Side-chain swaps in a minibinder against a stage 0 sporulation protein A homolog

The starting design is a helical minibinder of 79 residues, modelled against a stage 0 sporulation protein A homolog from Eubacteriales. Every structure and every effect on binding described here is computed, and none is measured.

Target sequence, possibly one domain of the protein: MSFNSEELEKVKILVVDDHLLFAEGTVALLSFEPRILVVGIAKNGISCLDFFSKTEIDVVLLDIQLPDICGTDLIDEIKKVQPKVKILMMTGHNPKGYVTKSLSKGANGFLLKECSVKELIQGILTVYDGEVYLSQGLENLLQSKNNDNNVHIPVNYEKKPCNLLTPREIEIIELVSQGFRSKEIALVTGINVRTVDFHVRNIFLKLKVNTRLEAVLRYKDEGFSNC

Starting design: SSKTLFEQLASHIERLLYLTEYNPDDKEEMDEVFNEIIDILEENEVDRENIEFLVDAFDEGMFLSTFIILFGIIFRHDQ

The binder sits mainly on its fourth helix, whose Ile68, Phe71 and Phe75 lie along the target helix running from Phe22 to Phe32. Near the start of helix 4, Leu64 and Ser65 form backbone hydrogen bonds with target loop residues Cys115 and Lys113, and at its far end Arg76 makes a salt bridge with target Glu24. Helices 1 to 3 add scattered contacts. Each variant is compared with the parent sequence, meaning the best design so far, and its swaps are carried forward only if it does better.

1. The swaps L17V and F75W together reduce predicted binding. In binder helix 1, Leu17 rests on target Val117, whereas the shorter valine finds no lasting contact. In helix 4, Trp75 keeps the contact of Phe75 with target Ala28 and also reaches Glu24. Either the lost hydrophobic contact or the bulkier ring could be responsible, and neither swap is kept.

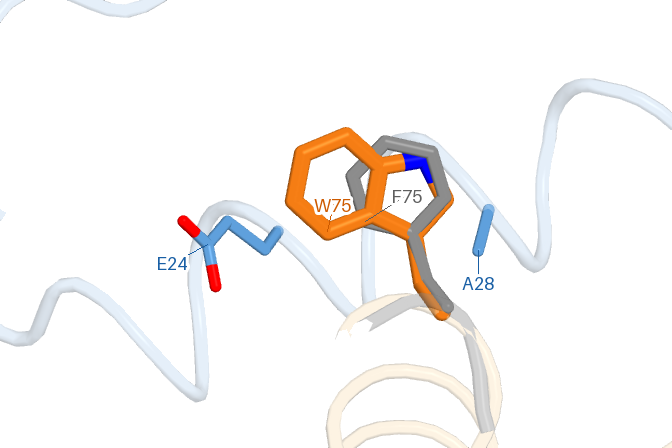
F75W beside target Glu24 and Ala28, with the old side chain in gray, the new one in orange and target residues in blue. These views use one predicted model apiece and draw its polar contacts as dashes; the description keeps to bonds found in a majority of the models.

2. With I69F, computed binding goes up. Ile69 in binder helix 4 only grazes target Leu21 and Phe22, while phenylalanine lies against both and against His19. The larger aromatic side chain probably covers a mostly nonpolar patch that isoleucine leaves open. This variant becomes the parent sequence.

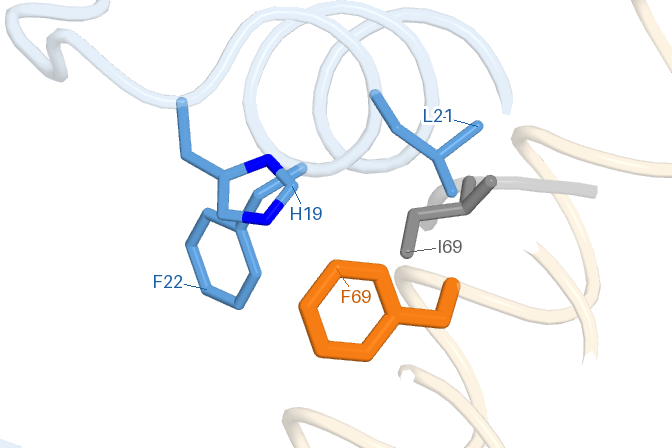
I69F with target His19, Leu21 and Phe22.

3. L64A is predicted to be harmful. The binder's Leu64 nestles among target Lys113, Cys115, Val117 and Leu120, but alanine retains only Cys115. The backbone hydrogen bonds from binder positions 64 and 65 to target Lys113 also go, as does a salt bridge from binder Glu21 to target Lys118. Leucine seems both to fill a hydrophobic hollow and to hold the nearby backbone in register, and it stays.

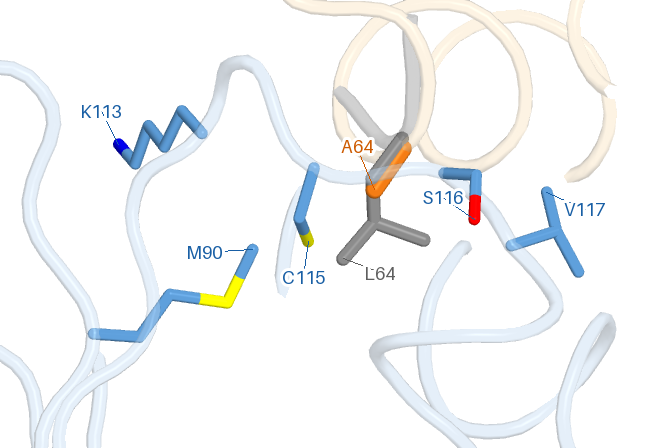
L64A near target Met90, Lys113, Cys115 and Val117, with the old binder laid onto the new pose.

4. F71R comes out far behind in the prediction. Phe71 in binder helix 4 leans on target Leu29 and Phe32, and arginine still touches both, along with Gly25. Binder Arg48 even gains a contact with target Arg201. The likely problem is chemical: a charged group is costly to take out of water, and this greasy patch offers it no partner. Phenylalanine is retained.

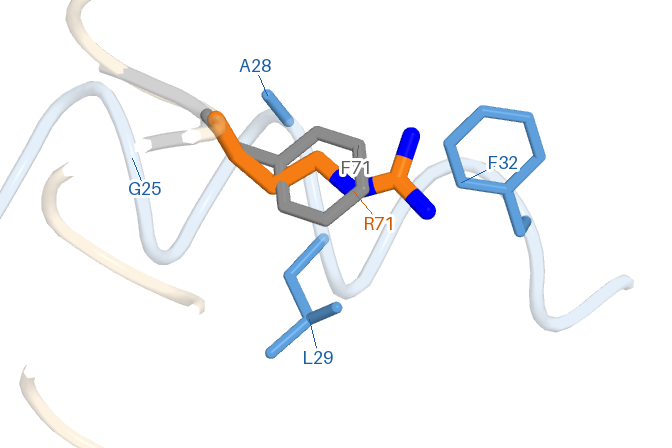
F71R facing target Gly25, Ala28, Leu29 and Phe32.

5. After I68T, predicted binding is greatly reduced. Threonine meets the same target residues as isoleucine, namely Phe22, Gly25 and Thr26, but binder Phe6 and Phe75 lose touch with target Phe32 and Ala28, respectively. A smaller side chain bearing a hydroxyl probably suits this close helix-to-helix contact poorly and loosens the surrounding fit. The swap is dropped.

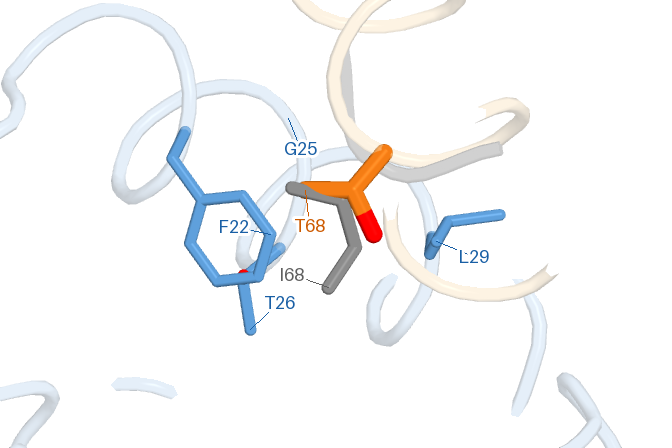
I68T against target Phe22, Gly25, Thr26 and Leu29.

6. The variant combining I38L, E60D and M62E is superior by the score. In binder helix 2, position 38 shifts its contact from target Phe198 to Arg194. In helix 3, Glu60 only brushes target His93, whereas Asp60 forms a salt bridge with target Arg168. In the binder loop, Glu62 keeps methionine's contact with target Lys113, gives up Gly92 and sits near the like charge of Glu114. Elsewhere, binder Glu42 gains a salt bridge with target Arg194, binder Phe34 meets target Thr195, and binder Lys27 hydrogen-bonds to the backbone of target Gly190. Fuller engagement of this second, arginine-bearing surface may explain the gain, though no single swap can be credited. All three enter the parent sequence.

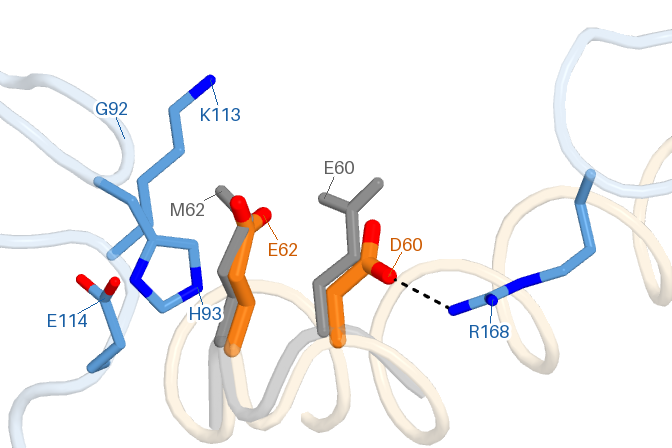
M62E and E60D with target Gly92, His93, Lys113, Glu114 and Arg168.

7. D59E leaves predicted binding essentially unchanged. Asp59 in binder helix 3 touches target Ile191 and hydrogen-bonds to Thr195 and His199. Glutamate preserves these and adds a salt bridge to target Arg168. However, binder Glu42 loses a salt bridge with target Arg201, and binder Val55 leaves target His199. Gains and losses may simply cancel, and Asp59 remains.

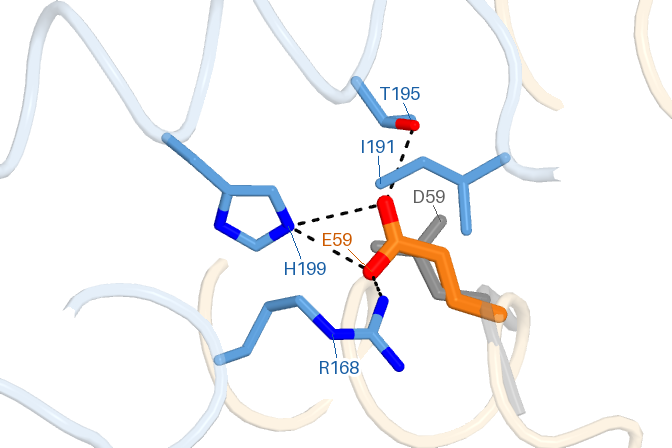
D59E among target Arg168, Ile191, Thr195 and His199.

8. Pairing D59E with S65G is predicted to be harmless, but brings no gain. Binder Glu59 again reaches target Arg168, and Gly65 keeps serine's hydrogen bond to target Lys113. That bond joins two backbones, so glycine can make it without a side chain. The parent sequence stands.

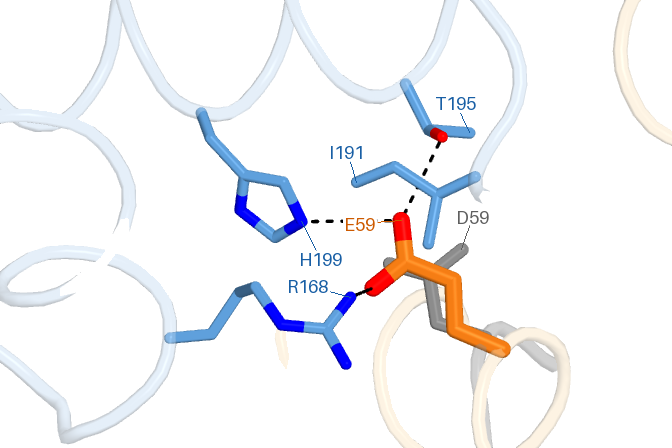
D59E in the paired variant, with target Arg168, Ile191, Thr195 and His199.

9. When D59A, F63L and I68V are made together, computed binding goes down. Binder Ala59 cannot make aspartate's hydrogen bonds to target Thr195 and His199, although its backbone bonds to Arg168. Binder Leu63 lacks the backbone bond that Phe63 makes to target Lys113, and Val68 meets the same target residues as isoleucine with less bulk. The lost polar contacts are a plausible cause, but the effects cannot be separated. None of the swaps is kept.

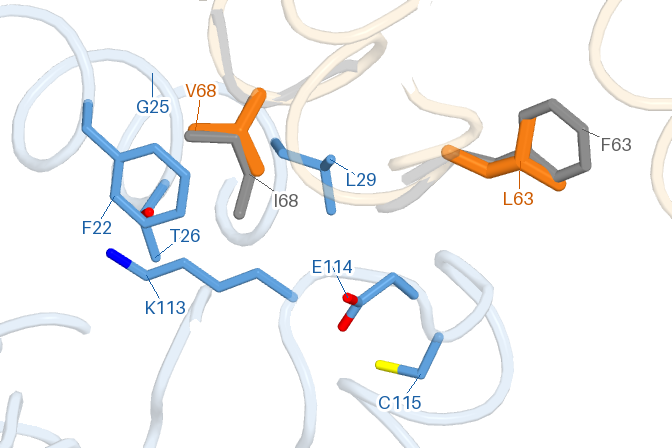
I68V and F63L with target Phe22, Gly25, Thr26, Leu29 and Lys113 to Cys115.

10. N50Q with F53E is inferior by the score. Both lie in binder helix 3. Gln50 touches target Leu21 just as asparagine does, while Glu53 stays against target His19 and adds a hydrogen bond to it. Binder Val55 loses its contact with target His199. The new hydrogen bond may not repay the removal of an aromatic ring, though Gln50 could share the blame. The pair is set aside.

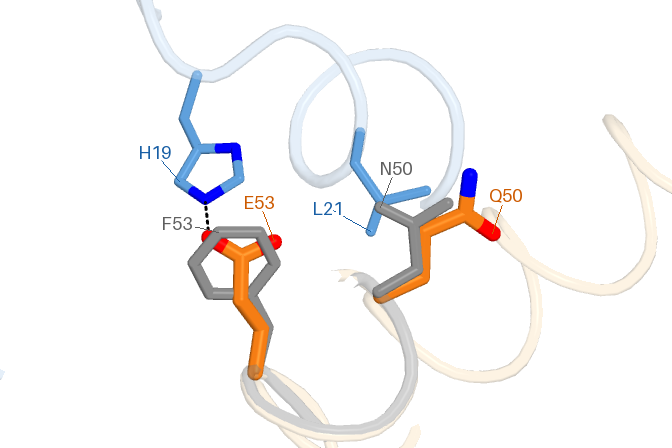
F53E and N50Q next to target His19 and Leu21.

11. D31Q comes out about level in the prediction. In binder helix 2, either side chain rests on target Asn192, which suggests that the charge matters little here. Binder Glu52 gains a hydrogen bond to target Thr166, while binder Lys27, Phe34 and Glu42 lose contacts. The parent sequence keeps Asp31.

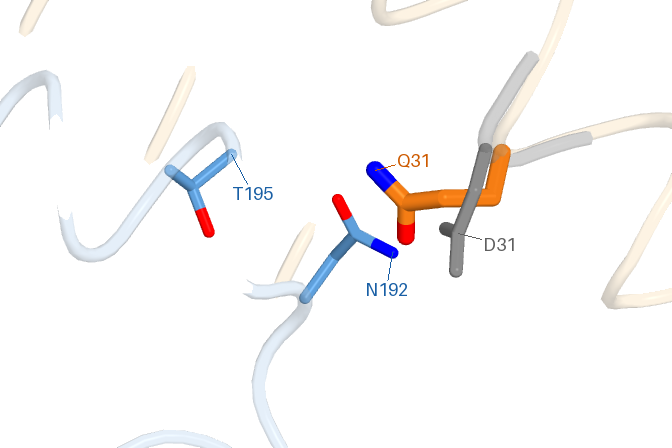
D31Q near target Asn192 and Thr195.

12. With E52S and F63L, predicted binding is improved. Glu52 in binder helix 3 touches target Phe198, hydrogen-bonds to Asn202 and forms a salt bridge with Lys206, but it also lies close to the negative Glu169. Serine keeps only the bond to target Asn202. Binder Leu63 this time preserves the backbone bond to target Lys113. Relief of charge repulsion may outweigh the lost contacts, although neither swap is tested alone. Both are carried forward.

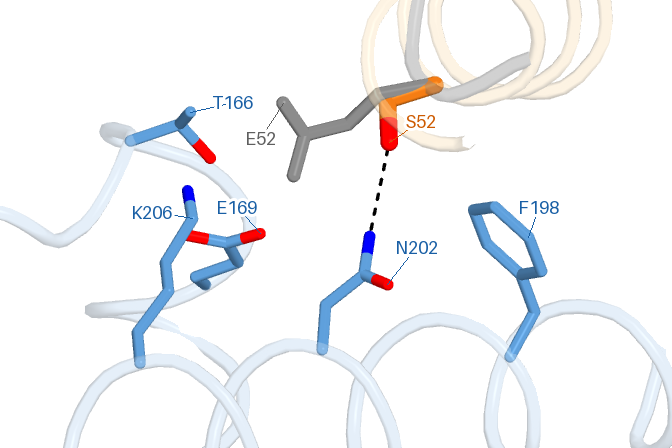
E52S with target Thr166, Glu169, Phe198, Asn202 and Lys206.

13. Combining D59E, S65G and F71M sends computed binding sharply down. The binder cannot be placed reliably, so there are no new contacts to interpret. Removing the binder's ring from target Leu29 and Phe32 is one possible cause. The other two swaps are tolerated in variant 8, but on a different parent sequence, so F71M cannot be singled out. All three are discarded.

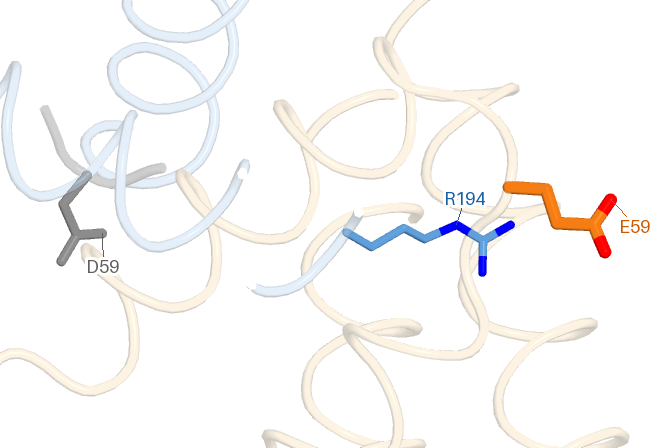
D59E and target Arg194, with the old binder laid onto the new pose.

14. S1N is predicted to be neutral. Neither serine nor asparagine at the binder's amino terminus makes a lasting contact with the target, which fits the lack of effect. Ser1 stays.

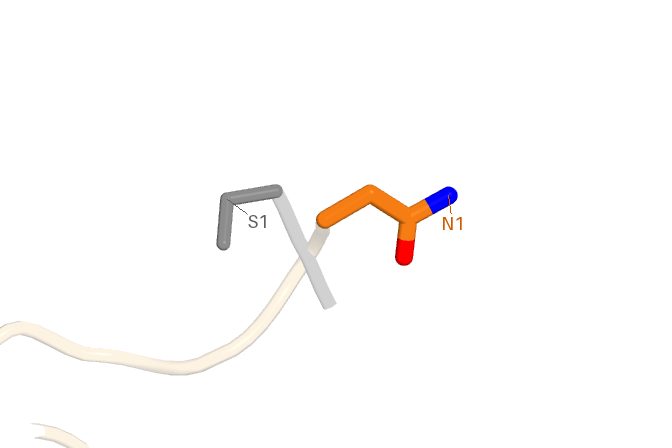
S1N, with no target residue near enough to be drawn.

15. On its own, S65G is far inferior by the score. The binder's Ser65 makes a backbone hydrogen bond with target Lys113, but the glycine variant has no trustworthy placement. Glycine's flexibility could unsettle the start of helix 4, yet variant 8 tolerates it, so any such cost must depend on the rest of the sequence. The contacts do not explain the difference, and serine is retained.

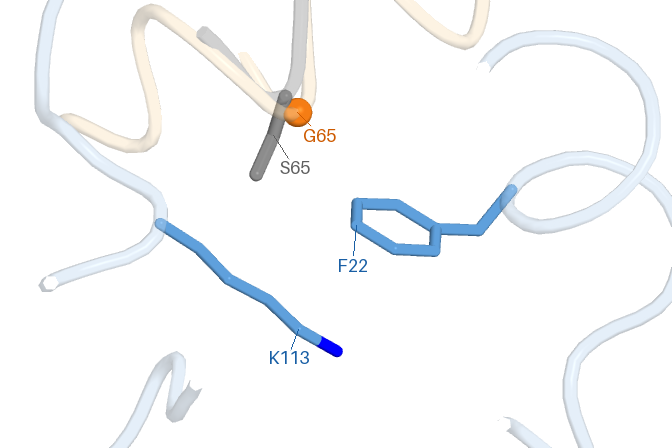
S65G beside target Phe22 and Lys113.

16. S11P together with S65G comes out behind in the prediction. Position 11 in binder helix 1 stays clear of the target as either residue. Binder Gly65 keeps the backbone bond to target Lys113, and binder Glu21 gains a contact with target Lys118. Proline and glycine both tend to destabilize helices, but neither that nor the contacts clearly explains why the pair loses less than S65G alone. Neither swap is adopted.

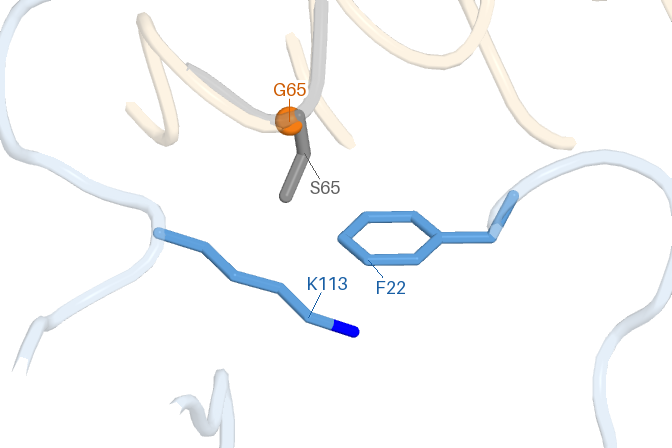
S65G in the paired variant, with target Phe22 and Lys113.

17. The set L38W, D56H and F69Q is predicted to be very harmful. In the parent sequence, Leu38 lies on target Arg194 and Phe198, Asp56 skims target Arg168 and His199, and Phe69 covers target His19, Leu21 and Phe22. The variant gives no dependable model of the complex. A cost for losing the ring at binder position 69 would agree with variant 2, but the bulky tryptophan or the histidine may contribute too. The set is rejected.

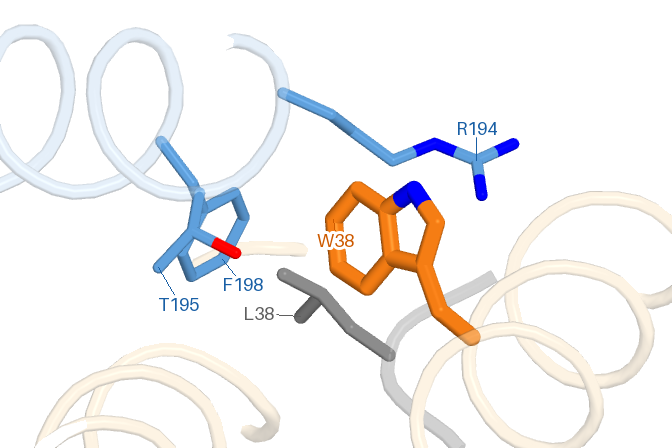
L38W with target Arg194, Thr195 and Phe198.

18. E62W reduces predicted binding. The binder's Glu62 touches target Lys113 and Glu114. Tryptophan keeps both contacts, adds target Gly92 and removes the like-charge pairing, while binder Phe6 parts from target Phe32. The local contacts do not account for the result, though the distant loss hints at a shift in how the binder sits. Glu62 remains.

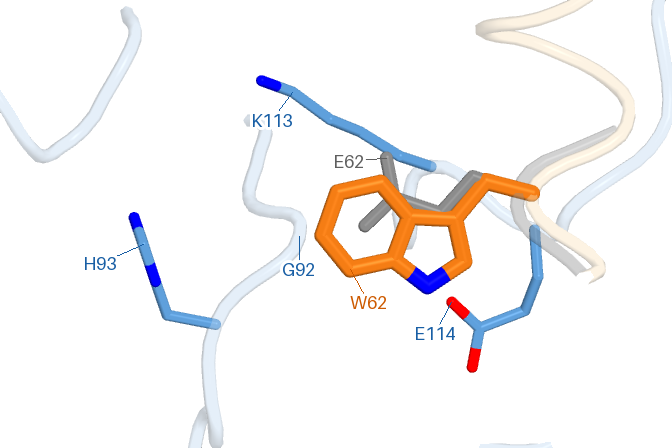
E62W beside target Gly92, His93, Lys113 and Glu114.

The best design overall is variant 12, which carries I38L, E52S, E60D, M62E, F63L and I69F. It comes out far ahead of the starting design in the prediction, and its interface is modelled with confidence.

Final design: SSKTLFEQLASHIERLLYLTEYNPDDKEEMDEVFNEILDILEENEVDRENISFLVDAFDDGELLSTFIFLFGIIFRHDQ

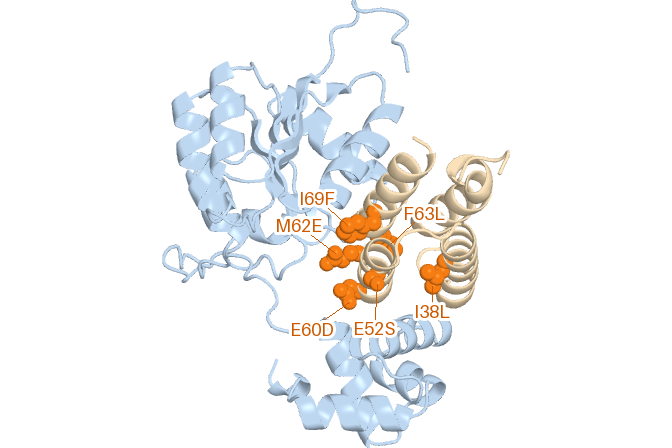
The whole final complex, with the target in pale blue, the binder in pale orange and the side chains that differ from the start as orange spheres.

Against this target, the predictions favor a hydrophobic face on binder helix 4. Leu64 fits beside target Val117 and Leu120, Ile68 lies over target Gly25, and aromatic rings at binder positions 69 and 71 cover the target patches around Leu21 and Phe32. The backbone of binder residues 63 to 65 pairs with the target loop at Lys113 and Cys115, and serine is a safer choice than glycine at 65.

On helices 2 and 3, the favored design mixes nonpolar and polar side chains. Binder Leu38, Ile51 and Val55 gather around target Phe198, and binder Phe53 rests on target His19. Acids at binder positions 39 and 42 pair with target Arg194, and binder Asp60 pairs with target Arg168. Either aspartate or glutamate at binder position 59 bonds to target Thr195 and His199, while a small, neutral serine at 52 reaches target Asn202 without bringing a negative charge near Glu169. Support for these choices is less direct, since most come from combined swaps or from the modelled contacts alone.

The predictions disfavor a charged arginine at binder position 71, a polar threonine at 68, a small alanine at 64 and a bulky tryptophan at 62. They favor matching each side chain's chemistry to its patch of the target over simply adding contacts.